# Mutating an antibody Fv against a Providencia helix-turn-helix regulator

A lone phenylalanine was the only aromatic residue in the site studied here, a patch of helices and loops on a helix-turn-helix transcriptional regulator from Providencia. The binder was an antibody Fv.

Target sequence: MHIAKKKNIYALLGNHLRKARVSKGLSGNELGSIIHLSQQQVSRYELGINKLSLDKLIEIVIFLDIDINEITKIIAKQVEYEKMS

Starting Fv: VH: DVQLQESGPSLVKPSQTLSLTCSVTGDSRRVRLWSWIRKFPGNRLEYMGYVYNPDSKSYNPSLKSRISITRDTSKNQYYLDLNSVTTEDTATYYCANLFNGYWGQGTLVTVSA VL: DIVLTQSPATLSVTPGNSVSLSCRASQSIEDVLHWYQQKSHESPRLLIKAASELDSGIPSRFSGSGSGTDFTLSINSVETEDFGMYFCQQSEDDHRTFGGGTKLEIK

Here is the predicted structure of the unmutated complex.
């Protein structure tokens, strides 16, 4: 994350989720079908335009088998950044 | 680890249905996406489709009218049915887990009169 | 369909030298491009995912780069076990497609 440009935790999380989805070989439409979202909703979450609920984050983390420590690191870095600003 | 093994006939006559089974063994609790891919003579790979747990499916548009991918959760098996085959369907058929990159050994199916 | 064009079709190399393999997409697929290796008598093996991410257990002499329409697989200091077929594959669309492959063979 580039410190000077990142103010939106949902964009950081969304980008991480997108990278995980792509690395697992899934299209946005396929992920949406599985977690009961439209392709457009998936895209909006991945861009951080829509705020991802904690319940939906957990669902995606479980389905994509994401290491929760990766999510924790993103949150922790944002917390530290905001403490210093 | 997950192991995938394809099984079924090695010879099918034109106009018949090609039916293959993918048997999954090992730590299948984390294996969720099952796909079929085939390799034609001349090394061309073609994605055929997948099935998810639970039963969400997606098929190659060029095969959509004659393909069916199904599963039997009680047997931990996944099935490919390809209807109305021609000699152009001669290929090595693989089942694969795209999620984790596991592939079966492949089974050669020849379509010949 | 999104067409993936791989070049060259065949690449002859002496072990120890480095090579680059090309994959070009008919439309932008961002970074949604994966690379597979298939050695003689073996099943395909995933090497690179999302254009540049090395799959677990793949030697670091393999690397991937590119985005949009132009992608490259690089192998630094080719080993004898690296000879075989290499395929690119996109998953930007639900309908996944493969490139025609590049055969890496001993010079």
């Amino acid at each position: 994350m580039h410190i000077a440009k990142k103010k939106n935790i949902y964009a950081l999380l969304g980008n991480h989720l997108r990278k995980a989805r792509v690395s697992k070989g899934l299209s946005g439409n396929e992920l949406g079908s599985i977690i009961h979202l439209s392709q457009q909703q998936v895209s909006r979450y991945e861009l951080g335009i829509n705020k991802l609920s904690l319940d939906k984050l957990i669902e995606i983390v479980i389905f994509l088998d994401i290491d929760i420590n990766e999510i924790t690191k993103i949150i922790a870095k944002q917390v530290e950044y905001e403490k210093m600003s | 680890d997950v192991q995938l093994q394809e099984s079924g006939p090695s010879l099918v006559k034109p106009s018949q249905t090609l039916s293959l089974t993918c048997s999954v063994t090992g730590d299948s609790r984390r294996v969720r996406l099952w796909s079929w891919i085939r390799k034609f003579p001349g090394n061309r790979l073609e994605y055929m489709g997948y099935v998810y747990n639970p039963d969400s499916k997606s098929y190659n548009p060029s095969l959509k009218s004659r393909i069916s991918i199904t599963r039997d959760t009680s047997k931990n098996q996944y099935y490919l049915d390809l209807n109305s085959v021609t000699t152009e369907d001669t290929a090595t058929y693989y089942c694969a887990n795209l999620f984790n990159g596991y592939w079966g050994q492949g089974t050669l199916v020849t379509v010949s009169a | 369909d999104i067409v993936l064009t791989q070049s060259p079709a065949t690449l002859s190399v002496t072990p120890g030298n480095s090579v680059s393999l090309s994959c070009r997409a008919s439309q932008s697929i961002e970074d949604v491009l994966h690379w597979y290796q298939q050695k003689s008598h073996e099943s395909p093996r995933l090497l690179i995912k999302a254009a540049s991410e090395l799959d677990s257990g793949i030697p670091s002499r393999f690397s991937g780069s590119g985005s949009g329409t132009d992608f490259t697989l690089s192998i630094n200091s080719v080993e004898t076990e690296d000879f075989g077929m290499y395929f690119c594959q996109q998953s930007e669309d639900d309908h996944r497609t493969f490139g025609g492959g590049t055969k890496l063979e001993i010079k």

All structures and outcomes here came from computed predictions, and no affinity was measured. Binder residues carry H: or L: for the heavy or light chain and are numbered sequentially along each, while target residues have no prefix. Each step mutated the incumbent, the best design up to that point.

## Step 1: H:Phe99Ala

Alanine replaced a CDR-H3 phenylalanine that nestled among Lys24, Leu26, Phe63 and Leu64. The mutation was predicted to weaken binding and was discarded. Alanine reached only Lys24, probably leaving a hydrophobic patch uncovered.

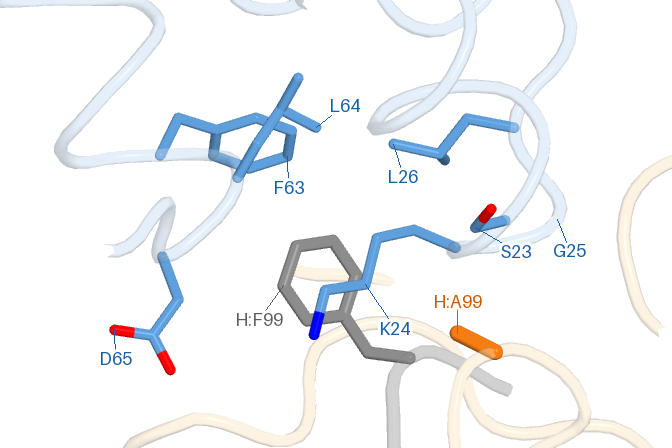
H:Phe99Ala near Lys24, Leu26, Phe63 and Leu64, with the old side chain gray, the new one orange and target residues blue. Each close-up shows one of several predicted models, with close polar atoms joined by dashes; only those that persist from model to model count as bonds in the text.

## Step 2: L:Arg96Asn

In CDR-L3, L:Arg96 formed a salt bridge with Glu30 and a hydrogen bond to the Gly25 backbone. With asparagine there, the design scored far below the incumbent, so arginine stayed. The complex could not be modelled reliably, but a short, neutral side chain would presumably be a poor partner for Glu30.

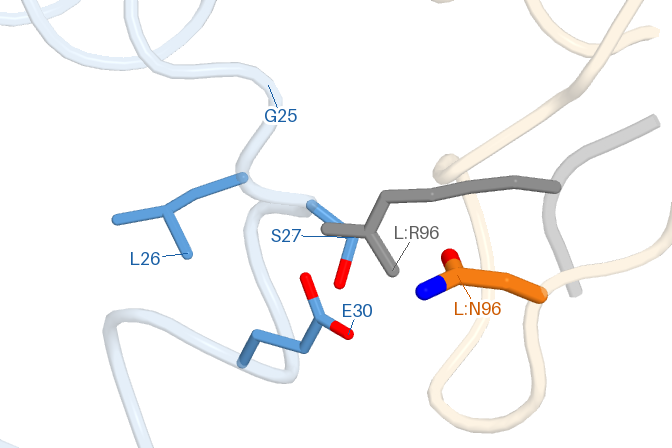
L:Arg96Asn beside Gly25 and Glu30.

## Step 3: H:Ser56Asn

A CDR-H2 serine that only grazed Ser33 became asparagine. This was predicted to strengthen binding, and the variant became the incumbent. Asparagine hydrogen-bonded to the backbone and side chain of Ser33 and rested against Ile34, suggesting that its extra reach closed a gap.

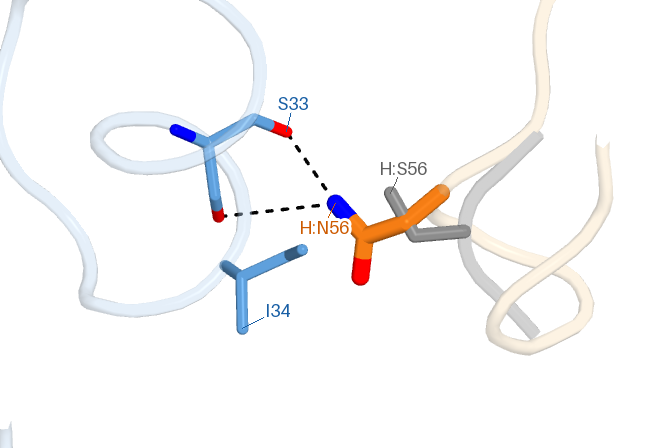
H:Ser56Asn beside Ser33 and Ile34.

## Step 4: L:Arg96Lys

The arginine contacting Glu30 and the Gly25 backbone was next exchanged for lysine. By the model, this design was more likely to bind, and it was carried forward. Lysine kept the salt bridge, though not the hydrogen bond in this structure. Together with the asparagine result, this suggested that positive charge mattered, but the contacts did not explain lysine's advantage over arginine.

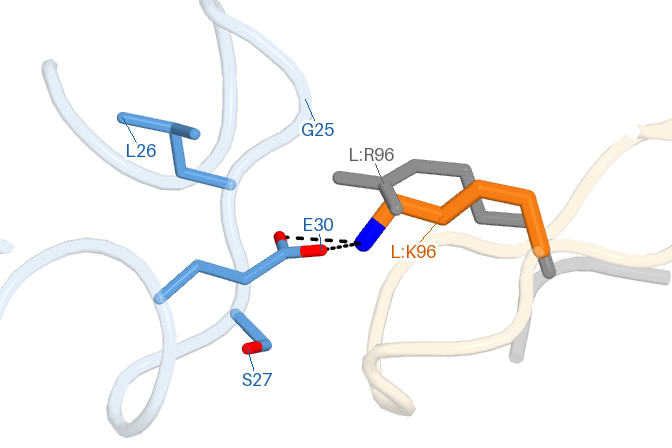
L:Arg96Lys beside Gly25 and Glu30.

## Step 5: L:Asp94Glu

L:Asp94 in CDR-L3 hydrogen-bonded to Ser27 and Asn29 and lay against both Asn29 and the similarly charged Glu30. Lengthening it to glutamate was expected to hurt, and aspartate was retained. Glutamate still bonded to Asn29 and touched Glu30, but lost the Ser27 bond and the packing against Asn29. The shorter side chain probably placed its carboxylate better.

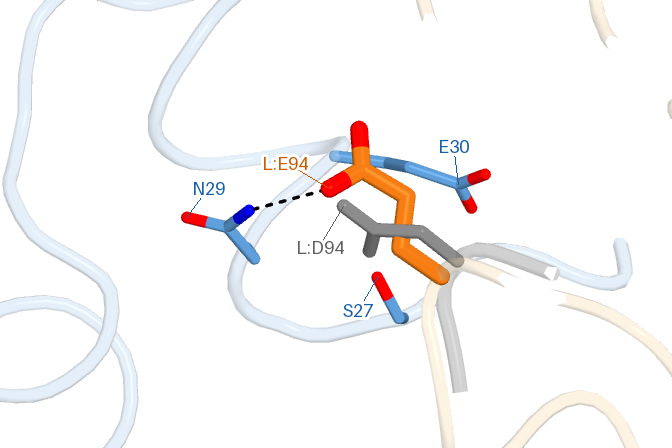
L:Asp94Glu with Ser27, Asn29 and Glu30.

## Step 6: H:Asn56Ser

H:Asn56, bonded to Ser33 and touching Ile34, was returned to serine. The reversion scored below the incumbent and was dropped. Serine merely brushed Ile34, supporting the idea that this position needed more reach.

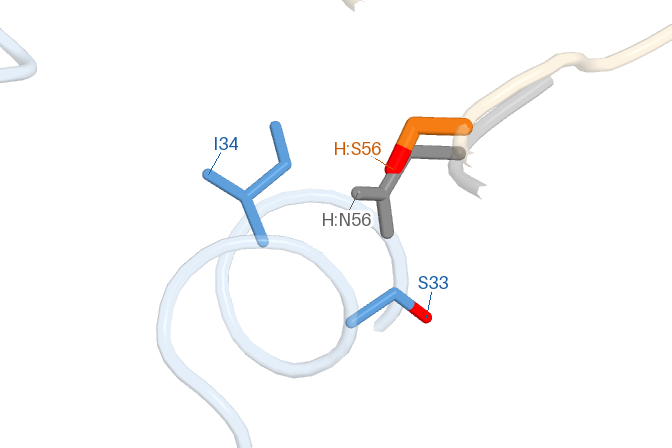
H:Asn56Ser beside Ser33 and Ile34.

## Step 7: L:Asp31Leu

Leucine replaced a CDR-L1 aspartate that formed a salt bridge with Arg18. Predicted to be harmful, the mutation was rejected. Leucine made only glancing contact with Val22. Elsewhere, L:His34 left Val22 and L:Lys49 left Ser23, while L:Ser91 gained a hydrogen bond to the Gly25 backbone. The lost charge pair and packing probably outweighed that gain.

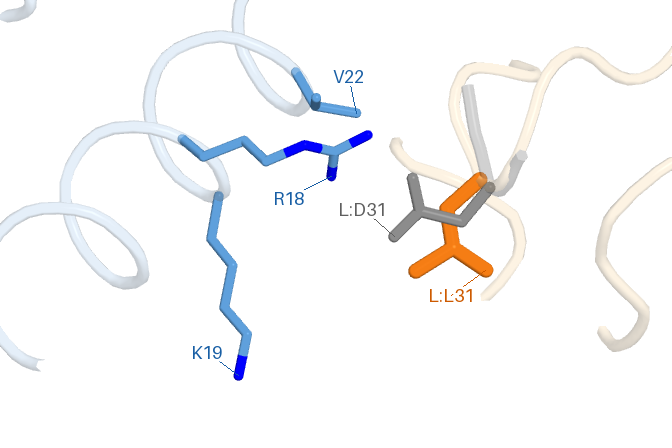
L:Asp31Leu near Arg18, Lys19 and Val22.

## Step 8: L:Val32Ala

L:Val32 in CDR-L1, which sat against Val22, was trimmed to alanine. The mutation was expected to help and joined the incumbent. Alanine scarcely reached Val22, and L:His34 lost its contact there, but L:Ala50 now met that valine. Removing bulk may have let the target helix settle toward CDR-L2.

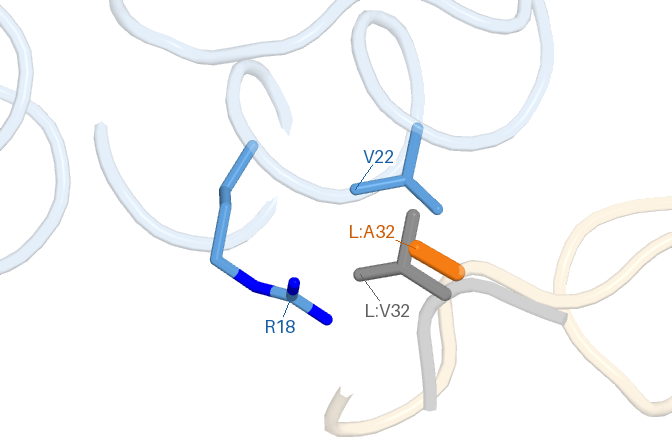
L:Val32Ala near Arg18 and Val22.

## Step 9: H:Asn56Leu

Leucine, similar in size but nonpolar, replaced the asparagine that bonded to Ser33 and touched Ile34. The variant scored about level with the incumbent, which stayed. Leucine lay against both residues without hydrogen bonds, so packing could apparently substitute for them.

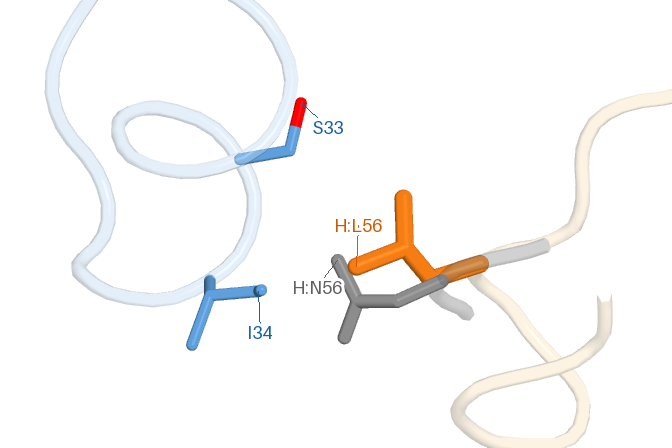
H:Asn56Leu beside Ser33 and Ile34.

## Step 10: H:Tyr50Phe

This mutation removed the hydroxyl from a CDR-H2 tyrosine resting against Glu30. It was predicted to be harmless, but offered no gain and was not kept. Phenylalanine preserved the contact, implying that the hydroxyl contributed little.

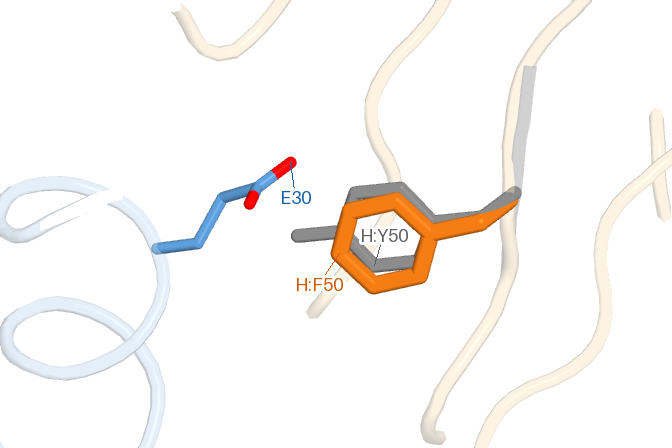
H:Tyr50Phe beside Glu30.

## Step 11: H:Asn56Val

H:Asn56, still engaging Ser33 and Ile34, was changed to the branched valine. Predicted binding hardly moved, and asparagine remained. Valine packed against Ser33 alone. Since asparagine, leucine and valine fared alike, snug contact with this helix seemed more important than polarity.

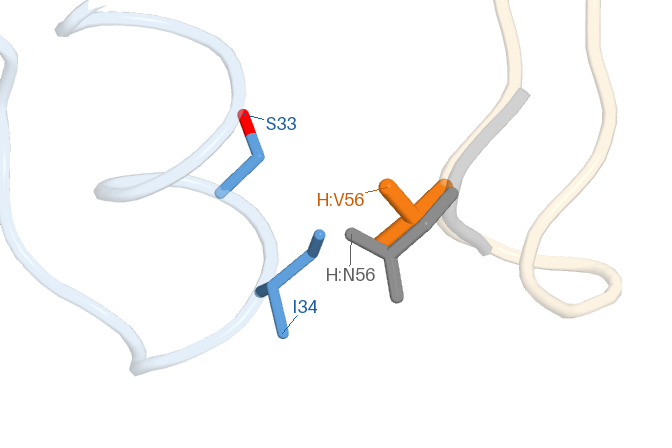
H:Asn56Val beside Ser33 and Ile34.

## Step 12: L:Glu92Asp

A CDR-L3 glutamate that just skimmed Ser27 was shortened to aspartate. The design scored about the same, leaving the incumbent in place. Contact with Ser27 stayed marginal, and the salt bridge between L:Glu30 and Arg18 disappeared, apparently at little cost.

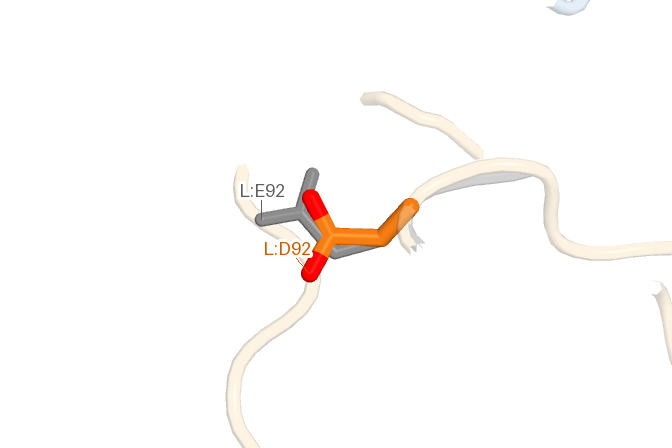
L:Glu92Asp, with no target residue near enough to be drawn.

## Step 13: L:Ser91Arg

L:Ser91 in CDR-L3 lay against Gly25 in a target loop. Arginine there made the design less likely to bind, by the model, and was set aside. It kept the contact and added a hydrogen bond to the Gly25 backbone, while H:Ser58 gained packing and a hydrogen bond with Glu30. However, H:Arg30 lost a salt bridge to Asp65, H:Phe99 left Leu64, and L:Asp94 no longer packed against Asn29. The bulky side chain probably shifted the whole interface.

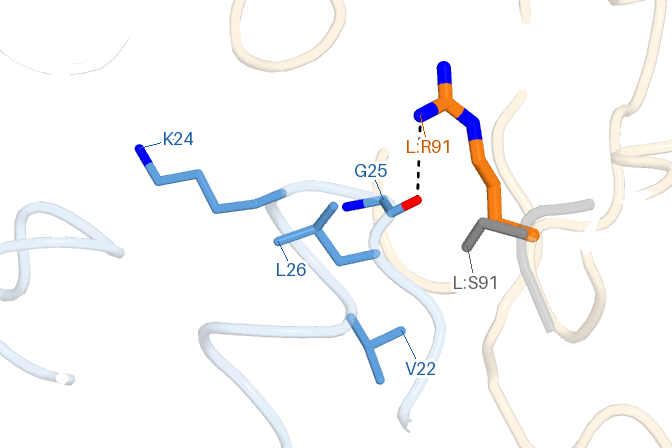
L:Ser91Arg near Val22, Lys24, Gly25 and Leu26.

## Step 14: L:Glu30Gln

Glutamine removed the charge from L:Glu30, a CDR-L1 salt-bridge partner of Arg18. The mutation was predicted to be neutral and was not adopted. Glutamine hardly touched Arg18, again suggesting that this bridge was dispensable, perhaps because L:Asp31 still paired with the arginine.

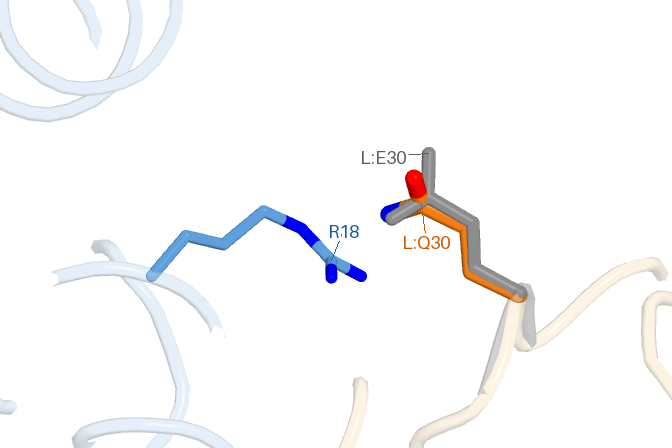
L:Glu30Gln beside Arg18.

## Step 15: L:Asp31Glu

L:Asp31, also paired with Arg18, was lengthened to glutamate. Expected binding was essentially unchanged, so the incumbent stood. The salt bridge survived. Given the leucine result, charge appeared to matter more here than exact length.

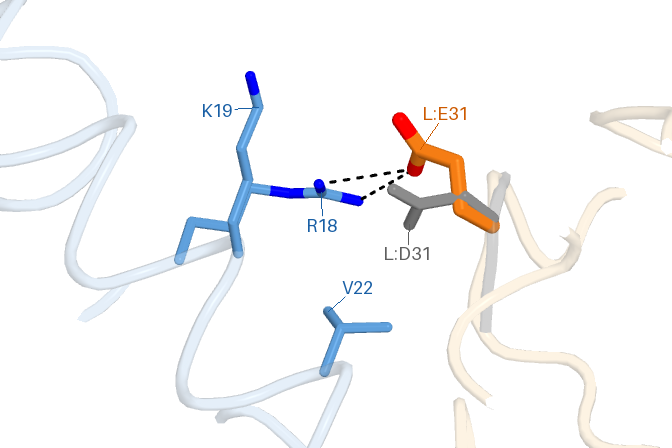
L:Asp31Glu near Arg18, Lys19 and Val22.

## Step 16: L:Ala50Leu

Leucine replaced the CDR-L2 alanine that had come to rest against Val22. Binding was predicted to weaken, and alanine was kept. Leucine touched Lys19 as well as Val22, and L:His34 regained Val22, but L:Glu53 lost its hydrogen bond to Ser23. The added bulk may have pushed this loop away from the helix.

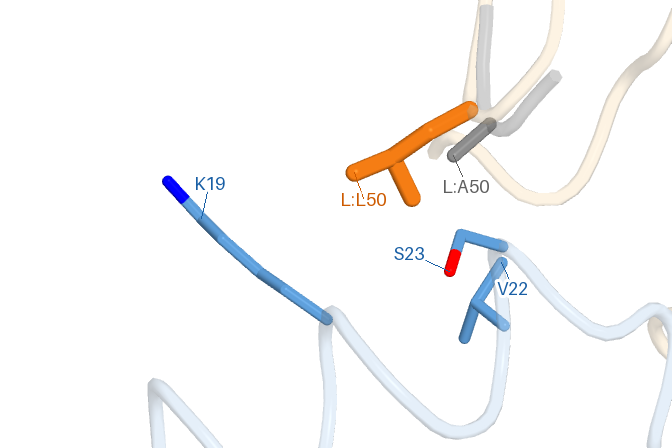
L:Ala50Leu near Lys19, Val22 and Ser23.

## The design with H:Ser56Asn, L:Arg96Lys and L:Val32Ala

The best design combined these three mutations. It scored far above the starting Fv, and its interface was predicted with confidence. In its final model, L:Lys96 hydrogen-bonded to the Gly25 backbone as well as pairing with Glu30.

Final Fv: VH: DVQLQESGPSLVKPSQTLSLTCSVTGDSRRVRLWSWIRKFPGNRLEYMGYVYNPDNKSYNPSLKSRISITRDTSKNQYYLDLNSVTTEDTATYYCANLFNGYWGQGTLVTVSA VL: DIVLTQSPATLSVTPGNSVSLSCRASQSIEDALHWYQQKSHESPRLLIKAASELDSGIPSRFSGSGSGTDFTLSINSVETEDFGMYFCQQSEDDHKTFGGGTKLEIK

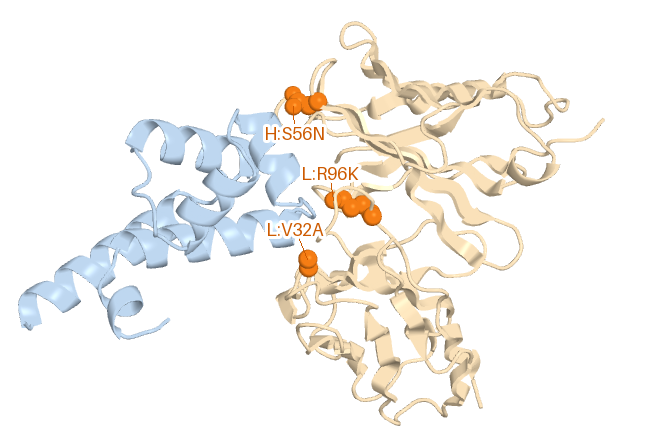
The final complex, with the target pale blue, the binder pale orange and the side chains that differ from the start as orange spheres.

## What the target wanted from a binder

The predictions favored a large hydrophobic side chain, H:Phe99, over Leu26, Phe63 and Leu64, supported by complementary charges: a positive one at L:96 facing Glu30, preferably lysine, and either acid at L:31 facing Arg18. They preferred aspartate to glutamate at L:94, beside Ser27 and Asn29. At H:56, asparagine, leucine and valine all served against Ser33, while the H:Tyr50 hydroxyl and the L:Glu30 charge appeared optional.

Near Val22 and Gly25, the predictions favored small residues, with alanine at L:32 and L:50 and serine at L:91. They argued against crowding these positions, even when a larger residue made new contacts, and against shrinking H:99 to alanine, returning H:56 to serine, or removing the charge at L:96 or L:31.